Substitutions in a minibinder against YjhB

The target is ADP-ribose pyrophosphatase YjhB, a NUDIX family protein from Alphaproteobacteria.

Target sequence: MMQSEPRVGCGAAILRNGQLLLVQRRREPEAGHWGLPGGKVDLFETMAAAAEREIFEELGLTIRARDLLCLTDQIDAARGTHWVAPVYLVEDAQGDPEVREPEALAACGWFALDALPQPLTASTQAALTALQAR

Starting binder sequence: MKIEGFEAVLLAETENVAFFLLTSEDGKSKYEVIVSKSGVIRDSQISKDGKNRLSESDKAEAEKAYEVAKKLFEELIQ

All structures and outcomes here are computed predictions, and none has been tested by experiment.

Trial 1. Problem: The starting design is the first reference, the best design so far. What happens with aspartate in place of its Glu15 and methionine in place of its Ile46, residues that graze target Asp73 and Thr46, respectively? Solution: The variant ranks about the same, so the reference stays. Both contacts remain marginal, which suggests that these positions contribute little.

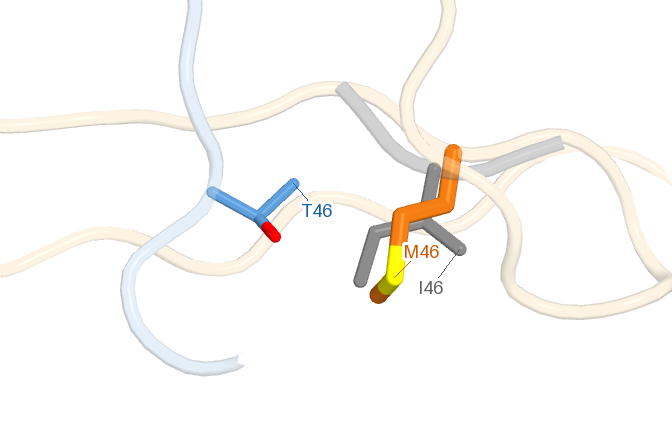
Methionine (new, orange) in place of binder Ile46 (old, gray), with target Thr46 (blue). In every panel, a dashed line is a polar contact in that particular model; the text goes by what most predictions agree on, which may be fewer bonds.

Trial 2. Problem: Binder Glu13 has no steady target contact, while Val17 rests on target Val84. How does the design fare with serine in place of Glu13 and alanine in place of Val17? Solution: It is predicted to bind far better and becomes the reference. Ala17 still meets target Val84, Ser13 brushes target Leu71, and binder Thr14 gains packing against target Thr72. Smaller side chains may let the strands sit closer, though neither substitution can be credited alone.

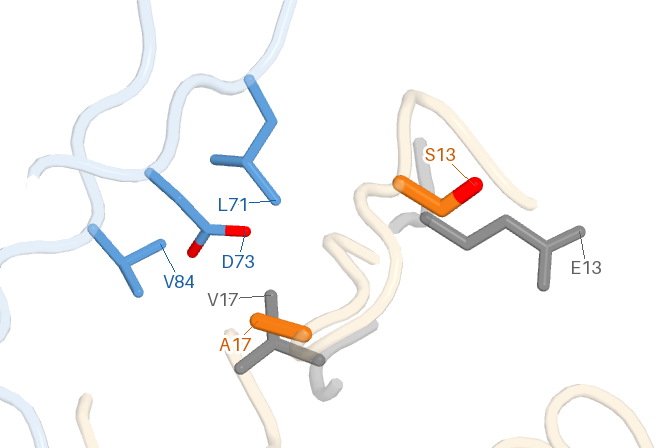
Alanine in place of binder Val17 and serine in place of Glu13, with target Leu71, Asp73 and Val84.

Trial 3. Problem: What does threonine do in place of binder Ser13, which lightly touches target Leu71? Solution: Predicted affinity falls, and serine stays. Threonine makes the same faint contact, but binder Phe19 loses its packing on target Pro86. The added methyl group may nudge the binder's sheet out of position.

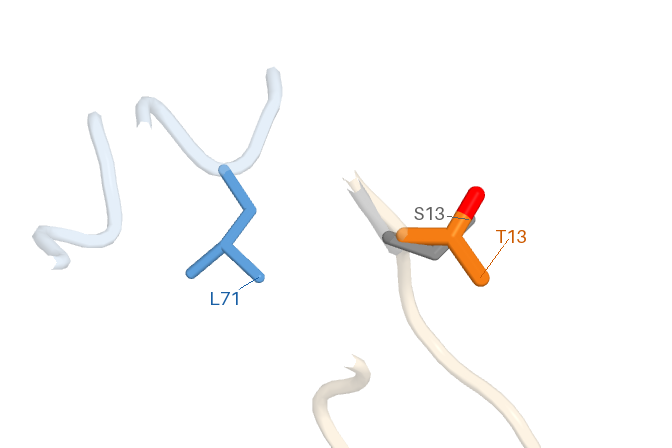
Threonine in place of binder Ser13, with target Leu71.

Trial 4. Problem: Binder Thr14 lies against target Leu71, Thr72 and Asp73, hydrogen bonding to the last, and binder Ile34 meets target Met47. What follows from arginine in place of Thr14 and valine in place of Ile34? Solution: The design ranks far lower, and the pair is dropped. The binder can no longer be placed with confidence. A long arginine probably cannot reproduce threonine's close fit, although shortening Ile34 may also matter.

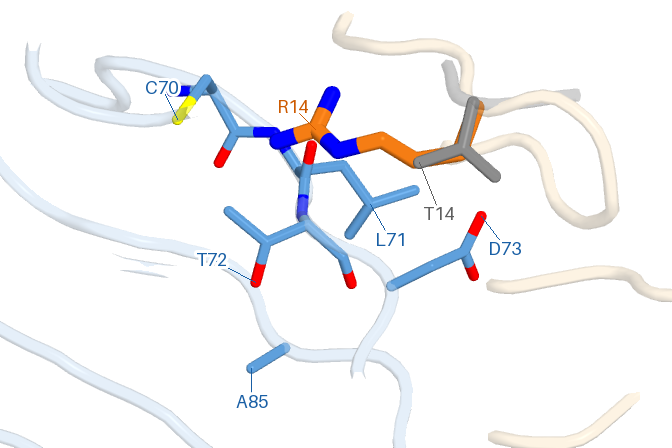
Arginine in place of binder Thr14, overlaid on the reference pose, with target Leu71, Thr72 and Asp73.

Trial 5. Problem: Binder Ser44 sits against target Thr46. What is the effect of valine in place of Ser44? Solution: Predicted affinity is essentially unchanged, so the reference keeps serine. Valine reaches target Glu45 as well as Thr46, but extra packing on this polar loop seems to add little.

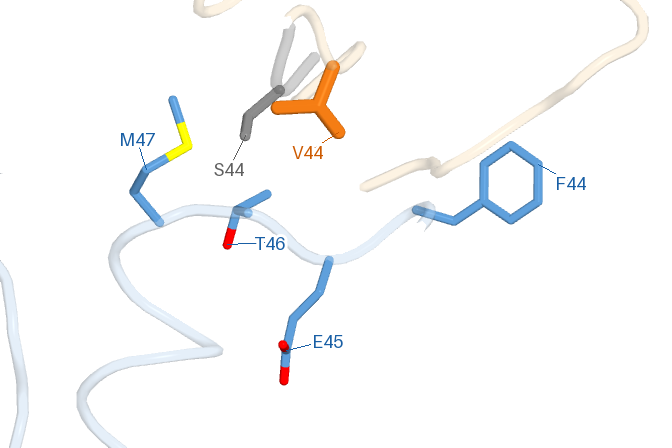
Valine in place of binder Ser44, with target Glu45 and Thr46.

Trial 6. Problem: Binder Phe6 makes no lasting target contact, and Ser38 skims target Ser4, Glu5 and Pro6. What about glutamate in place of Phe6 and aspartate in place of Ser38? Solution: The modelled interface deteriorates, and neither is kept. Neither new residue holds a target contact. Aspartate may be repelled by target Glu5, or losing phenylalanine may unsettle the binder's own fold.

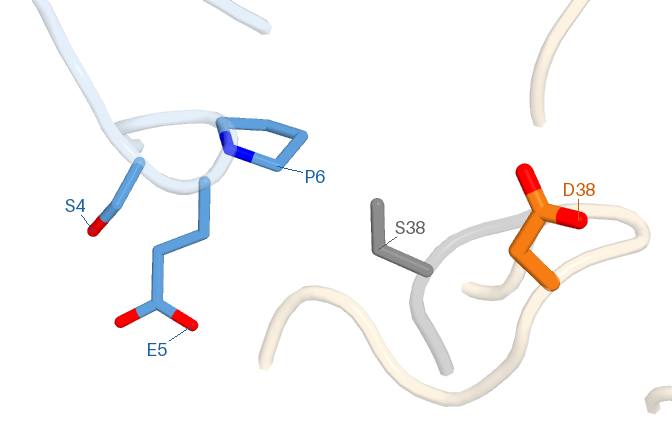
Aspartate in place of binder Ser38, with target Ser4, Glu5 and Pro6.

Trial 7. Problem: Binder Ala12 nestles against target Cys70 and Leu71, while Ser38 grazes the target loop from Ser4 to Pro6. How do valine in place of Ala12 and leucine in place of Ser38 fare? Solution: The variant is predicted to bind far worse and is set aside. No reliable arrangement of the complex emerges. Branched valine may crowd the target strand, but leucine's share in the result is unknown.

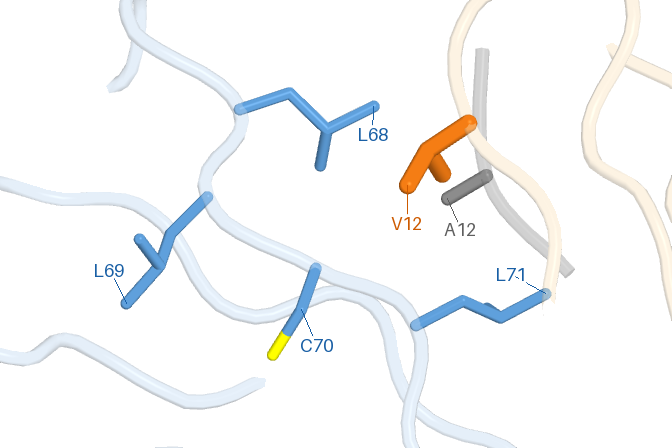
Valine in place of binder Ala12, with target Cys70 and Leu71.

Trial 8. Problem: Binder Phe19 covers target Met47, Leu68, Leu71 and Pro86, and binder Glu32 just reaches that methionine. What comes of lysine in place of Phe19 and phenylalanine in place of Glu32? Solution: Predicted affinity falls sharply, and the reference stands. The binder's position becomes uncertain. A likely cause is lysine's charge facing a hydrophobic patch, and the new ring nearby does not appear to compensate.

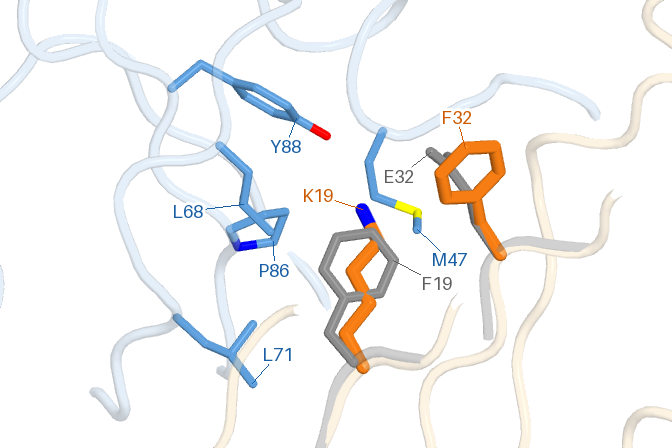
Lysine in place of binder Phe19 and phenylalanine in place of Glu32, overlaid on the reference pose, with target Met47, Leu68, Leu71 and Pro86.

Trial 9. Problem: Binder Ile41 contacts target Pro6, Val8 and Val84. Its neighbour Arg42 lies along target Val8, Val41 and Met47 and hydrogen bonds to the backbone of target Asp42 and Glu45. What happens with arginine in place of Ile41 and leucine in place of Arg42? Solution: This design ranks far lower and is discarded. It has no dependable pose. Arginine at position 41 would bring charge among nonpolar residues, and leucine cannot make the side-chain hydrogen bonds, so either could contribute.

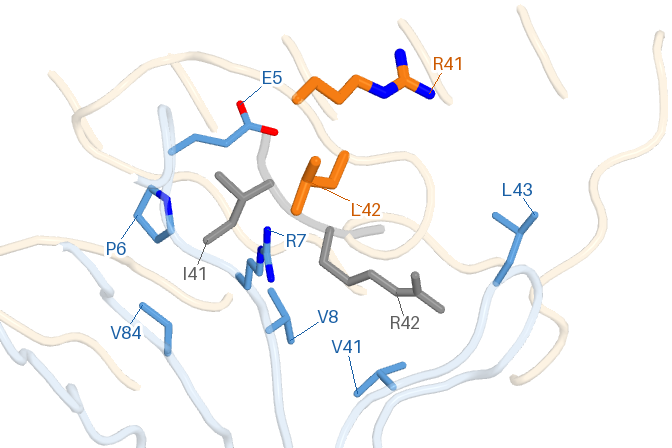
Leucine in place of binder Arg42 and arginine in place of Ile41, overlaid on the reference pose, with target Pro6, Val8, Val41 and Val84.

Trial 10. Problem: Binder Asp43 has no steady partner on the target. What does alanine in place of Asp43 do? Solution: Predicted affinity rises, and this design becomes the reference. Alanine has no steady partner either, so contacts do not explain the gain. Removing a negative charge may suit a strand that binds beside an acidic target loop.

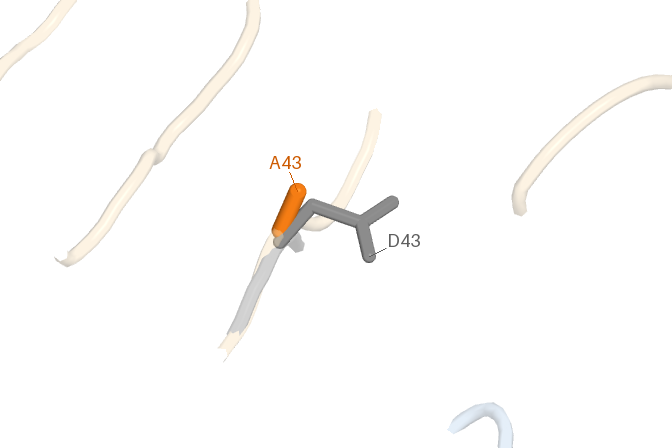
Alanine in place of binder Asp43, with no target residue near enough to show.

Trial 11. Problem: What about valine in place of binder Phe19, whose ring spans target Met47, Leu68, Leu71 and Pro86? Solution: The modelled interface deteriorates greatly, so phenylalanine remains. Valine reaches only target Leu71, and target Met47 gains packing from binder Glu32 while losing it from binder Arg42. Hydrophobic character alone seems insufficient here, as the patch apparently needs the ring's breadth.

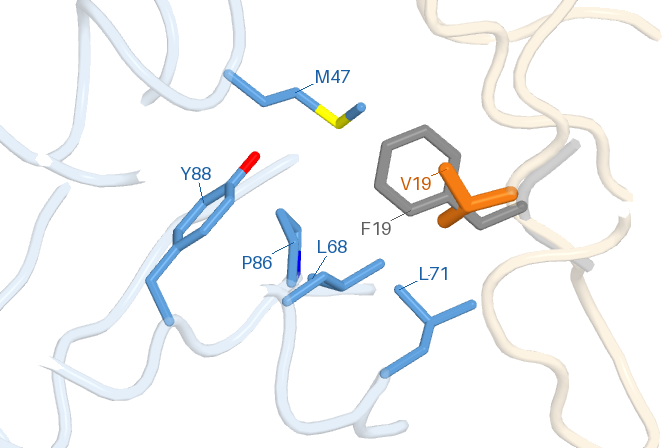
Valine in place of binder Phe19, with target Met47, Leu68, Leu71 and Pro86.

Trial 12. Problem: In the reference, binder Arg42 meets target Val8, Val41 and Met47 and hydrogen bonds to the backbone of target Asp42. How does phenylalanine in place of Arg42 fare? Solution: The variant is predicted to bind better and is the new reference. The ring keeps the nonpolar partners and adds target Thr46, which binder Ser44 releases, while binder Ser38 settles against target Glu5. Aromatic packing on this largely hydrophobic surface probably outweighs the lost hydrogen bond.

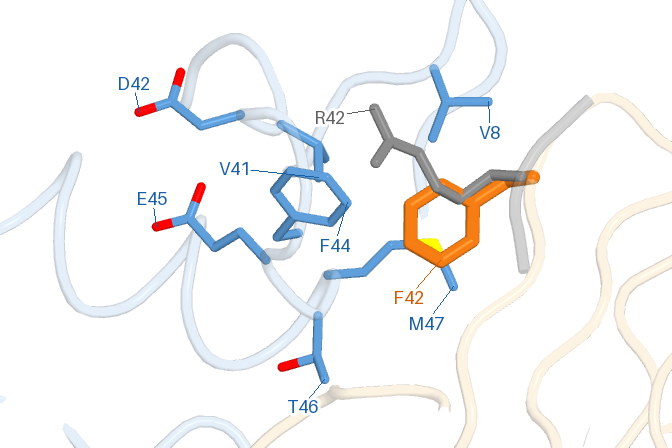
Phenylalanine in place of binder Arg42, with target Val8, Val41, Thr46 and Met47.

Trial 13. Problem: Binder Ala12 touches target Cys70 and Leu71, and binder Ile34 touches target Met47. What results from tyrosine in place of both Ala12 and Ile34? Solution: Predicted affinity drops steeply, and neither is carried forward. The binder cannot be docked with any certainty. One or both rings may be too large for the space between the proteins.

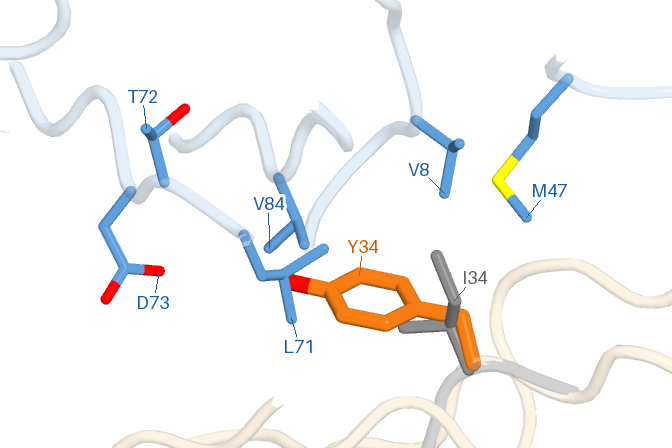
Tyrosine in place of binder Ile34, overlaid on the reference pose, with target Val8, Met47, Leu71 and Val84.

Trial 14. Problem: Binder Leu11 leans on target Leu68, while Asn16 contacts target Asp73 and His82 and hydrogen bonds to the aspartate. What do lysine in place of Leu11 and methionine in place of Asn16 bring? Solution: The design ranks lower, leaving the reference unchanged. Lysine scarcely reaches target Leu68, and methionine keeps both neighbours but loses the hydrogen bond. Either loss could account for the decline.

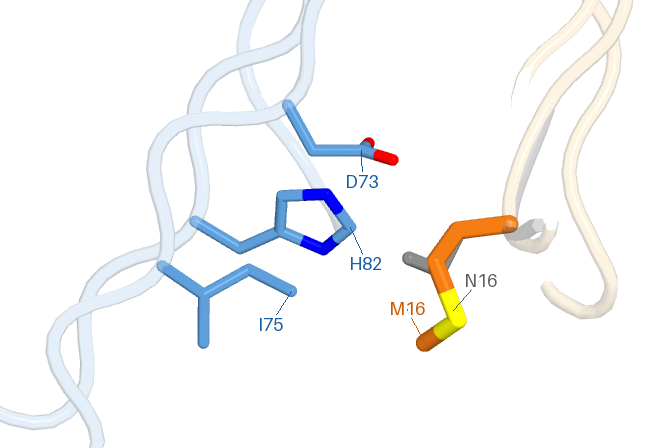
Methionine in place of binder Asn16, with target Asp73, Ile75 and His82.

Trial 15. Problem: What is the effect of leucine in place of binder Ile34, which rests on target Met47? Solution: The variant is predicted to bind worse, so isoleucine stays. Leucine trades target Met47 for Val8, Leu71 and Val84. Meanwhile binder Leu11 loses its packing on target Leu68, and binder Phe19 on target Leu71. The different branching seems to disturb neighbouring contacts even though size is conserved.

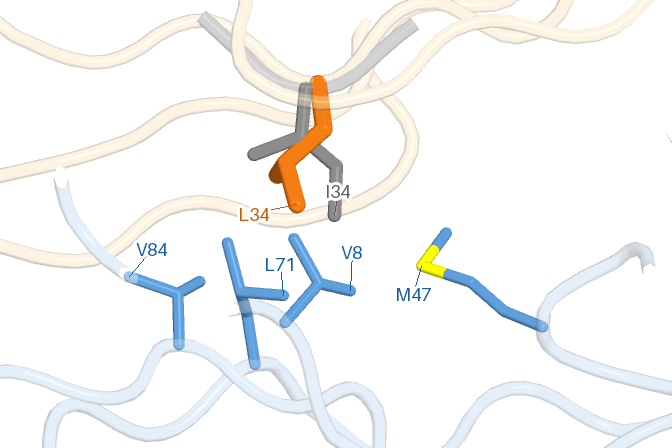
Leucine in place of binder Ile34, with target Val8, Met47, Leu71 and Val84.

Trial 16. Problem: Binder Ser36 meets target Pro6, and binder Phe42 covers target Val8, Val41, Thr46 and Met47. What happens with phenylalanine in place of Ser36 and tryptophan in place of Phe42? Solution: The modelled interface deteriorates severely, and the reference holds. Phe36 reaches target Pro6, Val8 and Val84, but Trp42 retains only Val8. Binder Ile34 gains target Val84 and binder Val40 takes over target Glu5 from Ser38, while binder Ile41 loses target Pro6 and Val8. The added bulk probably pushes the strand bearing positions 41 and 42 out of place.

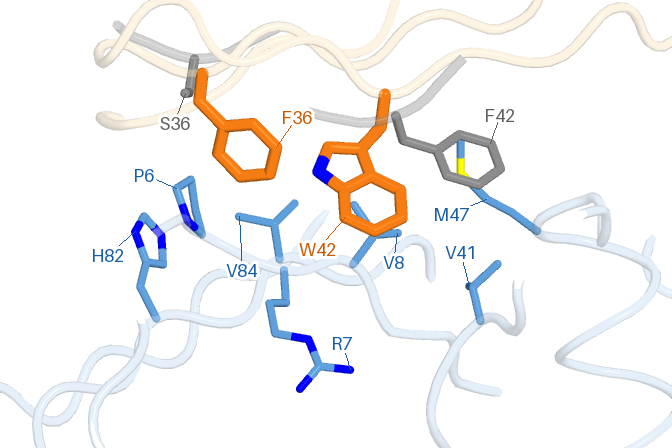
Tryptophan in place of binder Phe42 and phenylalanine in place of Ser36, with target Pro6, Val8, Val41, Met47 and Val84.

The best design overall comes from trial 12 and ranks far higher than the start, with a confidently predicted interface. It carries serine in place of Glu13, alanine in place of Val17, phenylalanine in place of Arg42 and alanine in place of Asp43.

Final binder sequence: MKIEGFEAVLLASTENAAFFLLTSEDGKSKYEVIVSKSGVIFASQISKDGKNRLSESDKAEAEKAYEVAKKLFEELIQ

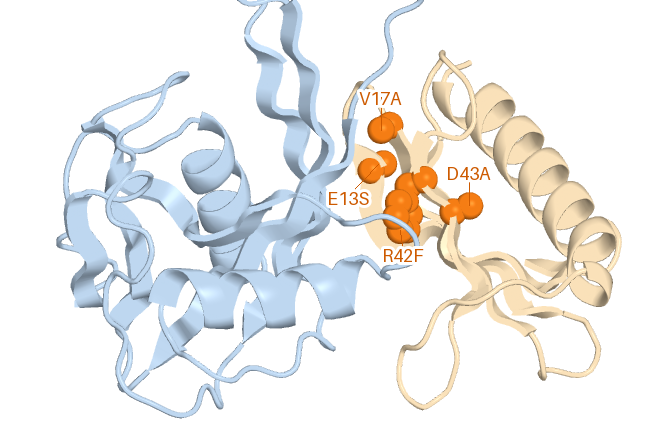
The final complex, with the target pale blue, the binder pale orange and the side chains that differ from the start as orange spheres.

Against this target, the predictions favor a sheet with closely fitted hydrophobic side chains. Binder Phe19 supplies a broad ring over target Met47, Leu68, Leu71 and Pro86, and binder Phe42 another over target Val8, Val41, Thr46 and Met47. Binder Ile34 meets target Met47, binder Ile41 covers target Pro6, Val8 and Val84, and binder Leu11 rests on target Leu68. The predictions also favor small residues at binder positions 12, 13 and 17, alanine over aspartate at 43, and polar Thr14 and Asn16 to hydrogen bond with target Asp73.

They disfavor shrinking binder Phe19, changing the branching of Ile34 and adding a branch at position 13. Paired substitutions suggest, less certainly, avoiding charge at binder positions 11, 14, 19 and 41, bulk at 12 and 36, and a ring larger than phenylalanine's at 42.